The target is phosphoheptose isomerase.

Target sequence: MLISSPKKKKIYAFDIDGVICTTVNGEYSKAKPNKKAINIINKIYKEGNRIIIFTARYMGRTNNNIEKAKKLGYEETLKQLREWGLNFHELFMGKPSYDILIDDKAYNYNDDWIKKL

Starting minibinder: MSKAEEKIVRLVAELRRRYPGLTVEATRSEFDLADGIRYFYSVIVENPDGSDFLPVAVLETSDPDDDDASLQGPQPSYSSSGVDFARIDRFAAQ

All structures and outcomes here are computed predictions, and none has been checked by experiment.

The first variant makes two changes to the binder, A13R and F53Y, and is predicted to be advantageous. Position 13, in the first helix, has no lasting target contact before or after. F53, in the third strand, lies against the target's N42, Y45, K46 and N87. Tyrosine keeps those contacts and adds hydrogen bonds to N87 and the backbone of N42. Elsewhere, binder A26 now meets target I3 and forms a backbone hydrogen bond with target S4. The tyrosine's bonds may contribute, but neither change is tested alone. Both go into the working design.

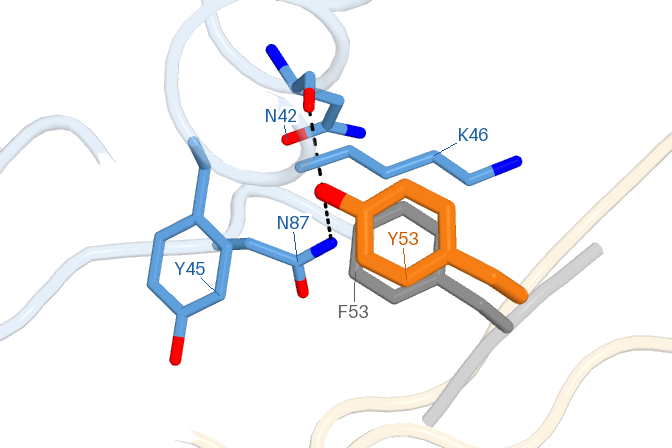
F53Y with target N42, Y45, K46 and N87, showing the old side chain in gray, the new one in orange and the target's residues in blue. Dashes in these pictures mark polar contacts in a single prediction; some don't hold up in repeat predictions, and the text doesn't count them.

R13A with Y53N is expected to hurt badly. The binder can no longer be placed reliably on the target. Since R13A only restores the starting residue, suspicion falls on Y53N: asparagine can form hydrogen bonds, but is probably too small to cover the target surface around Y45 and K46 as the ring does.

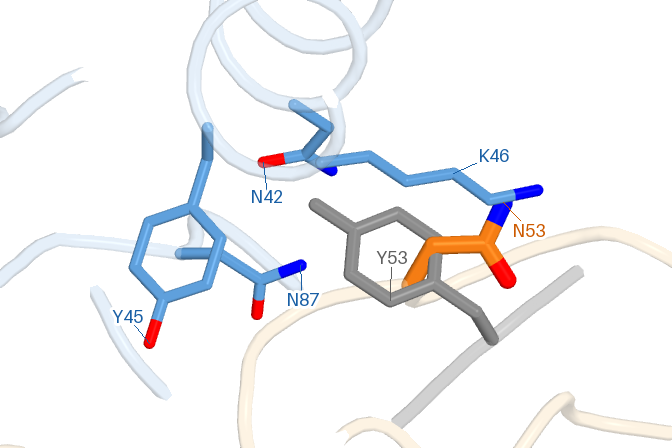
Y53N overlaid on the earlier design's pose, with target N42, Y45, K46 and N87.

Combining R16M and P55F sharply decreases predicted affinity. In the working design, R16 in the first helix only grazes target L2, while P55 in the third strand nestles against target Y45 and N87. The variant has no dependable bound structure. Phenylalanine may be too bulky for the proline's place, though R16M could share the blame.

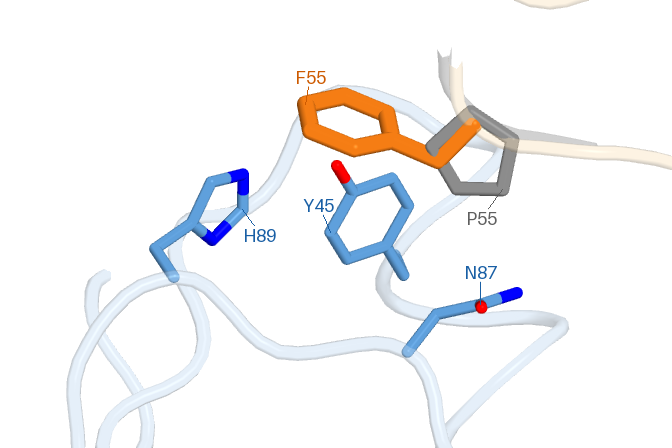
P55F overlaid on the earlier design's pose, with target Y45, N87 and H89.

I44M and E46Y, both in the second strand, are predicted to be very damaging. The original residues share a partner, target K46, with I44 resting against it and E46 forming a salt bridge. Methionine makes only faint contact, and tyrosine touches the lysine without balancing its charge. This suggests that K46 is best met by a snug hydrophobic neighbor and an acid.

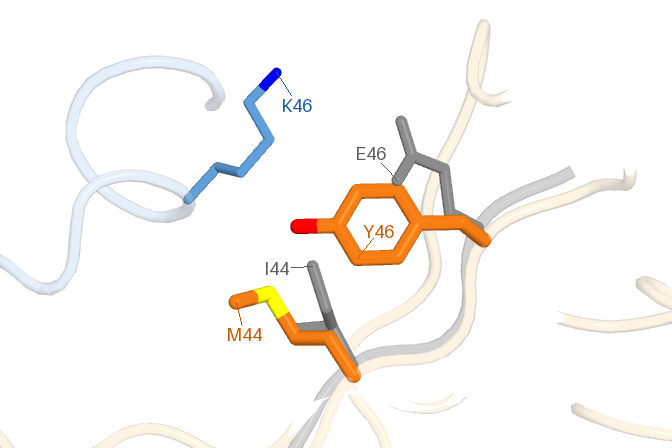
I44M and E46Y beside target K46.

With F40M alone, also in the second strand, predicted affinity increases. Phenylalanine contacts target H89, whereas methionine reaches both H89 and R50. Binder E60 also settles against target R50, and binder R28 gains a backbone hydrogen bond with target K7. A slim, flexible side chain seems to fit here better than a rigid ring. M40 joins the working design.

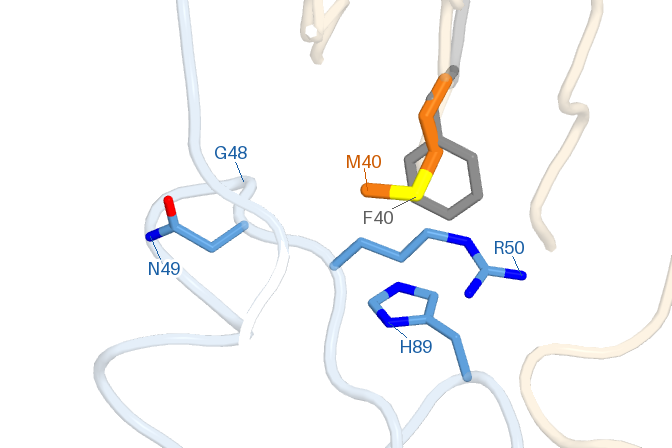
F40M with target G48, N49, R50 and H89.

The next variant pairs Y53H with Q75G and is expected to hurt. Histidine stays against target K46 but gives up the tyrosine's contacts with N42, Y45 and N87. In a binder loop, Q75 touches target F88 and hydrogen-bonds to R82 and the backbone of L86, while glycine only brushes F88 and H89. Binder Y78 also parts from target Y74 and E75. A new hydrogen bond from the backbone of binder P74 to target Y45 apparently cannot make up for these losses.

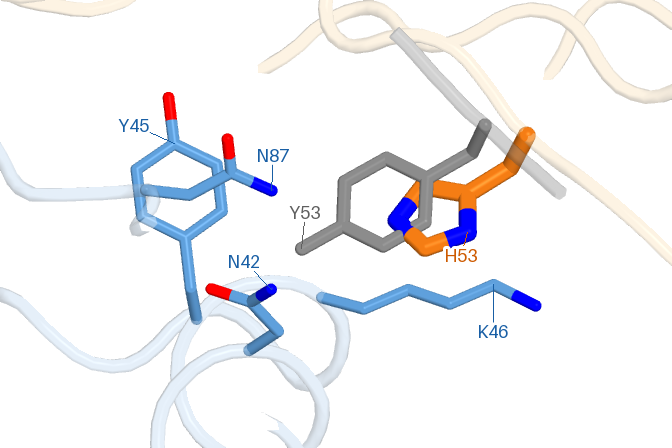
Y53H with target N42, Y45, K46 and N87.

D32Q plus Q75Y brings a large decrease in predicted affinity. No reliable complex emerges, so the old contacts are the only guide. D32, in the first strand, forms a salt bridge with target K8 that neutral glutamine cannot reproduce, and tyrosine may be too large to take over the hydrogen bonds of binder Q75. Either could be responsible.

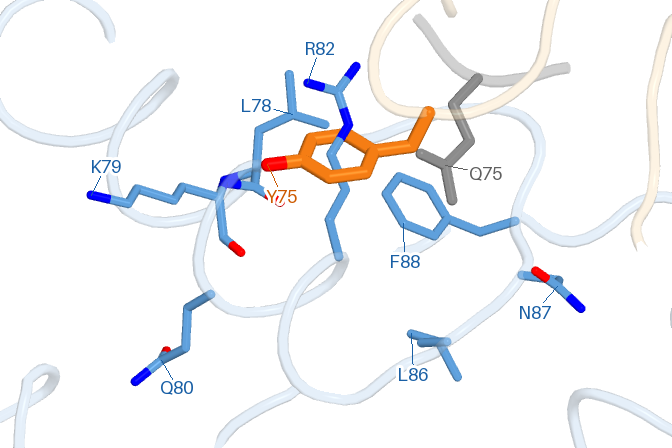
Q75Y overlaid on the earlier design's pose, with target residues including R82, L86 and F88.

Adding two acids to the first strand, A26D and L33E, is predicted to be severely damaging. The binder's position on the target becomes uncertain. In the working design, A26 sits against target I3 and pairs with the backbone of S4, while L33 lightly touches target I11. Placing charges beside these hydrophobic isoleucines is a plausible cost.

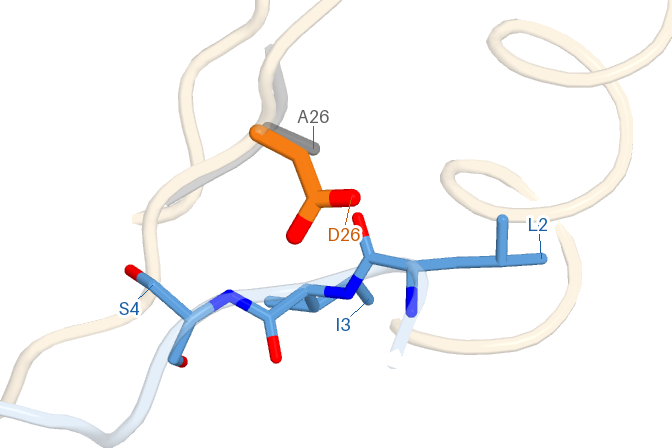
A26D overlaid on the earlier design's pose, with target L2, I3 and S4.

E30Q, a single change in the same strand, is expected to hurt greatly. E30 lies against target P6, forms backbone hydrogen bonds with K7 and K9, and makes a salt bridge with K8. Glutamine has nearly the same shape and could offer the same backbone bonds, yet the variant finds no convincing way to dock. The negative charge therefore looks important beside this lysine-rich stretch of the target.

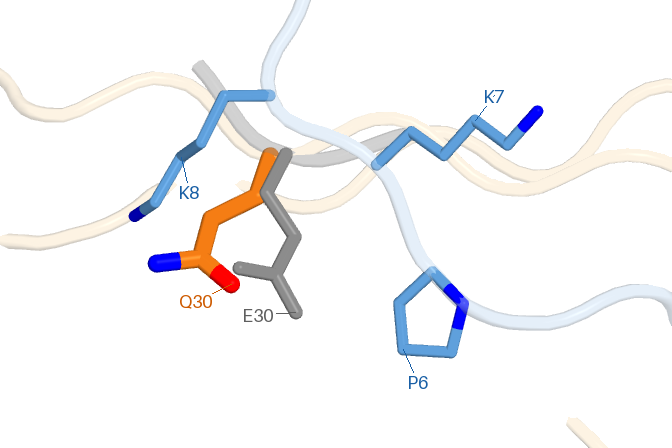
E30Q overlaid on the earlier design's pose, with target P6, K7 and K8.

Predicted affinity decreases steeply with Y53T and E60Q, both in the third strand. Threonine keeps only a glancing contact with target K46 and loses the tyrosine's hydrogen bonds. At position 60, close packing and a salt bridge with target R50 give way to a hydrogen bond. Binder M40 also loses R50, and binder R28 its backbone bond to target K7. The cost cannot be divided between the two changes.

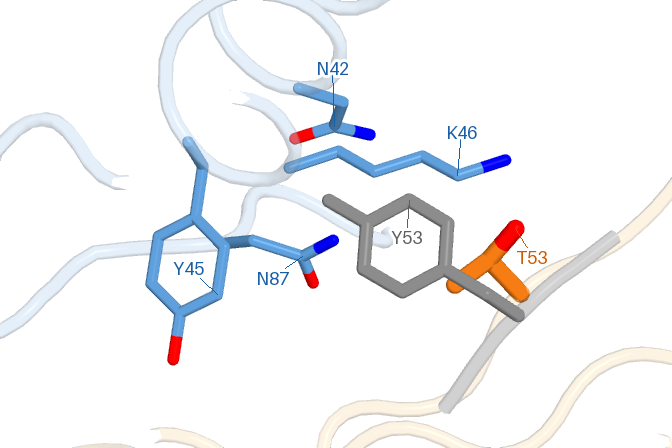
Y53T with target N42, Y45, K46 and N87.

R13E with Y53F is predicted to be tolerated, with no clear gain or loss. R13, which by now rests against target L2, becomes a glutamate that scarcely reaches it. Phenylalanine lacks the tyrosine's hydrogen bonds but still covers target N42, Y45 and K46. Set beside the asparagine, histidine and threonine variants, this suggests that the six-membered ring matters more than the hydroxyl. The working design keeps R13 and Y53.

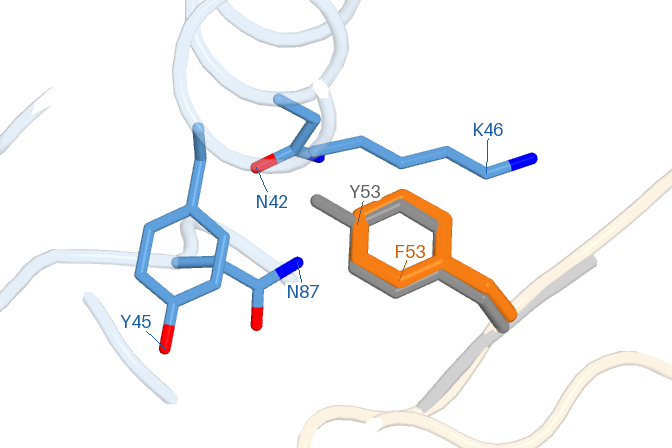
Y53F with target N42, Y45, K46 and N87.

L33R leaves predicted affinity about the same. Arginine makes fuller contact with target I11 than leucine does, perhaps through the hydrocarbon part of its side chain, and binder Y53 closes in on target N42. The added contact brings no evident benefit, so L33 stays.

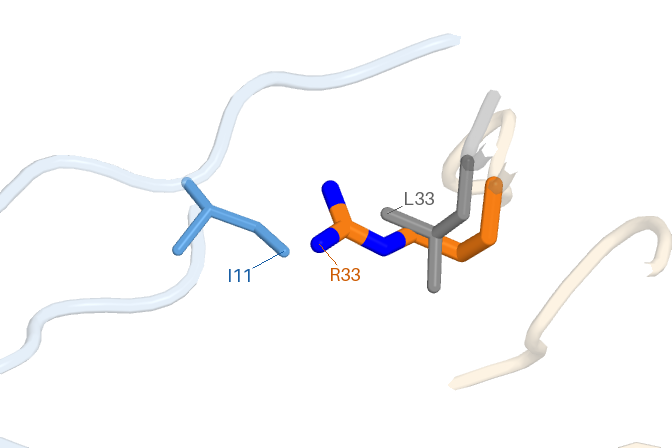
L33R beside target I11.

Together, F31Y and P74V are predicted to be highly damaging. F31, in the first strand, is surrounded by target K9, K10, I11, N49 and R50. Tyrosine hydrogen-bonds to R50 but retains only I11 and R50 as neighbors. The whole binder shifts, making new contacts with target K8, G48 and E83 while its first helix loses contacts with target L2 and I3. Loop position 74 is marginal with either residue, so the likelier explanation is that the site around position 31 has no room for a hydroxyl.

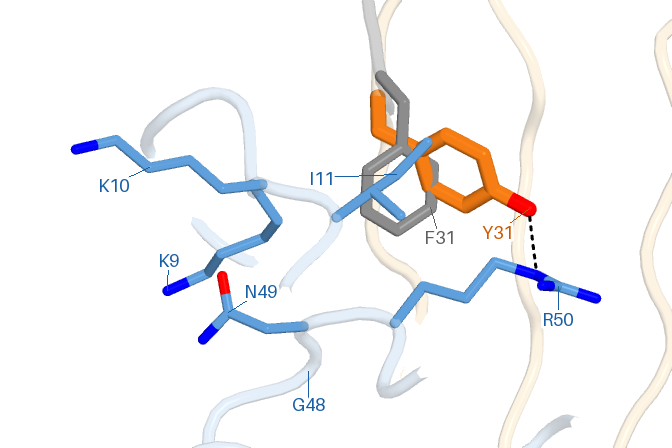
F31Y with target K9, K10, I11, G48, N49 and R50.

The variant carrying R28A and D84N is expected to help. In the first strand, alanine preserves the arginine's contact with target P6 and its backbone bond to K7. Loop position 84 has no lasting target contact either way. Binder Y39 now meets target P6 and binder Y53 leans on target N42, although binder R13, A26 and D32 each lose some contact. Removing a positive charge near the target's lysines may be favorable, but the contacts do not settle the cause. Both changes enter the working design.

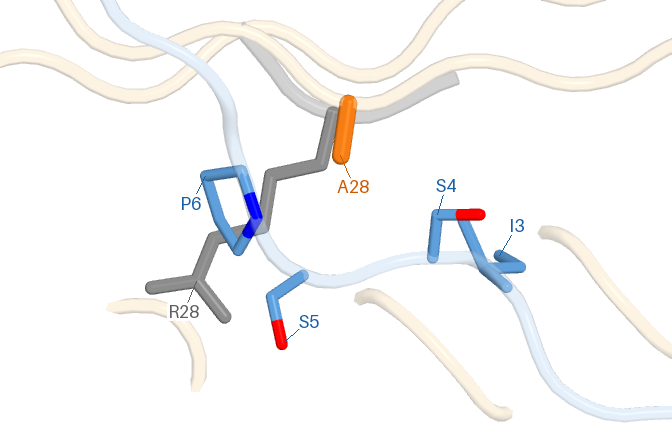
R28A with target I3, S4, S5 and P6.

V58I, in the third strand, is predicted to be tolerated but no more than that. Valine skims target Y45 and H89. The larger isoleucine presses on H89, while binder M40 loses its contact with target R50. The two effects may cancel, and V58 is kept.

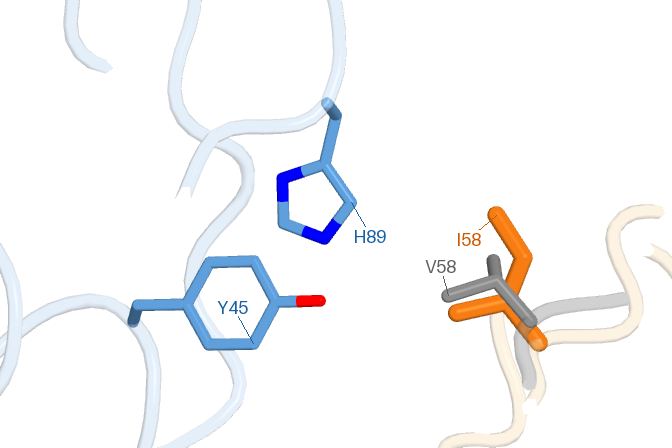
V58I beside target Y45 and H89.

When V58I is combined with T27I, predicted affinity is again essentially unchanged. Position 27, in the first strand, trades a faint contact with target I3 for equally faint ones with K46, E47 and G48. This time I58 hardly reaches target Y45 and H89, and binder M40 again loses target R50. Neither change is carried forward.

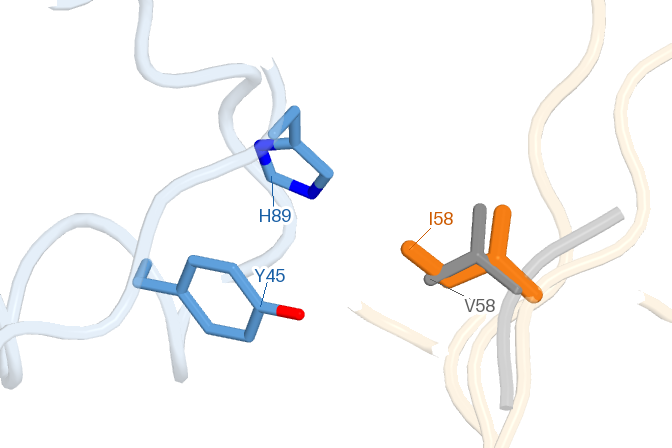
V58I with target Y45 and H89.

Two loop changes, Q72E and S77G, are expected neither to help nor to hurt. Position 72 makes no consistent target contact with either residue. Glycine at 77 just reaches target L78, which serine does not, and the backbone of binder P74 gains a hydrogen bond to target Y45. Both changed positions seem peripheral, and the working design stays as it is.

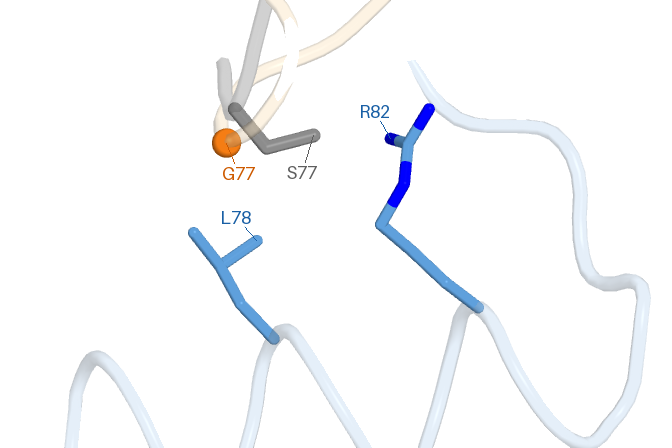
S77G with target L78 and R82.

The best design overall is the one reached with R28A and D84N, which also carries A13R, F40M and F53Y. Its interface is modelled with confidence, and it is predicted to bind far better than the start.

Final sequence: MSKAEEKIVRLVRELRRRYPGLTVEATASEFDLADGIRYMYSVIVENPDGSDYLPVAVLETSDPDDDDASLQGPQPSYSSSGVNFARIDRFAAQ

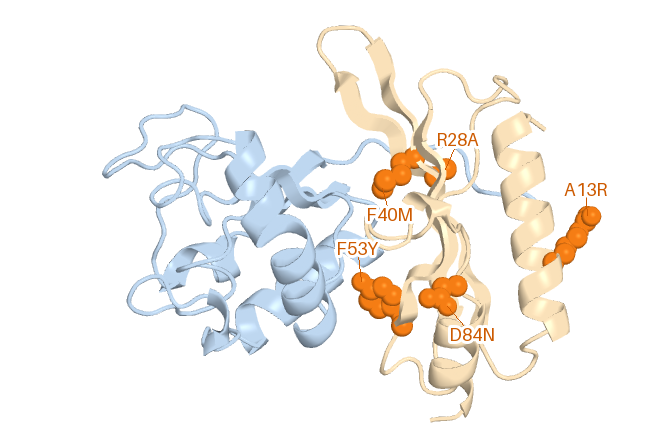
The final complex, with the target in pale blue, the binder in pale orange and the side chains that differ from the start as orange spheres.

The predictions favor a binder whose first strand pairs with the backbone of the target's lysine-rich loop, through binder positions 28 and 30, and brings negative charge to it. The clearest case is binder E30, where even glutamine is very costly. Binder D32 supplies a salt bridge to target K8, and a small, neutral alanine is enough at 28. Acids also appear favored at binder positions 46 and 60, facing target K46 and R50, though the evidence at 28, 32, 46 and 60 comes from paired changes.

For close packing, the predictions favor phenylalanine at binder position 31, methionine over phenylalanine at 40, and tyrosine or phenylalanine at 53. They also support keeping binder A26, I44, P55 and the hydrogen-bonding Q75. The binder's first helix against target I3, and its P76 against target L78, F88, H89 and E90, complete the interface, although no variant isolates their contribution.

The changes to avoid, on these predictions, are neutralizing the interface acids, shrinking the ring at 53, adding bulk at 31 or 55, and placing acids at 26 and 33 together. Extra contact at the margins, as at binder positions 33, 58 and 77, is tolerated but brings no predicted gain.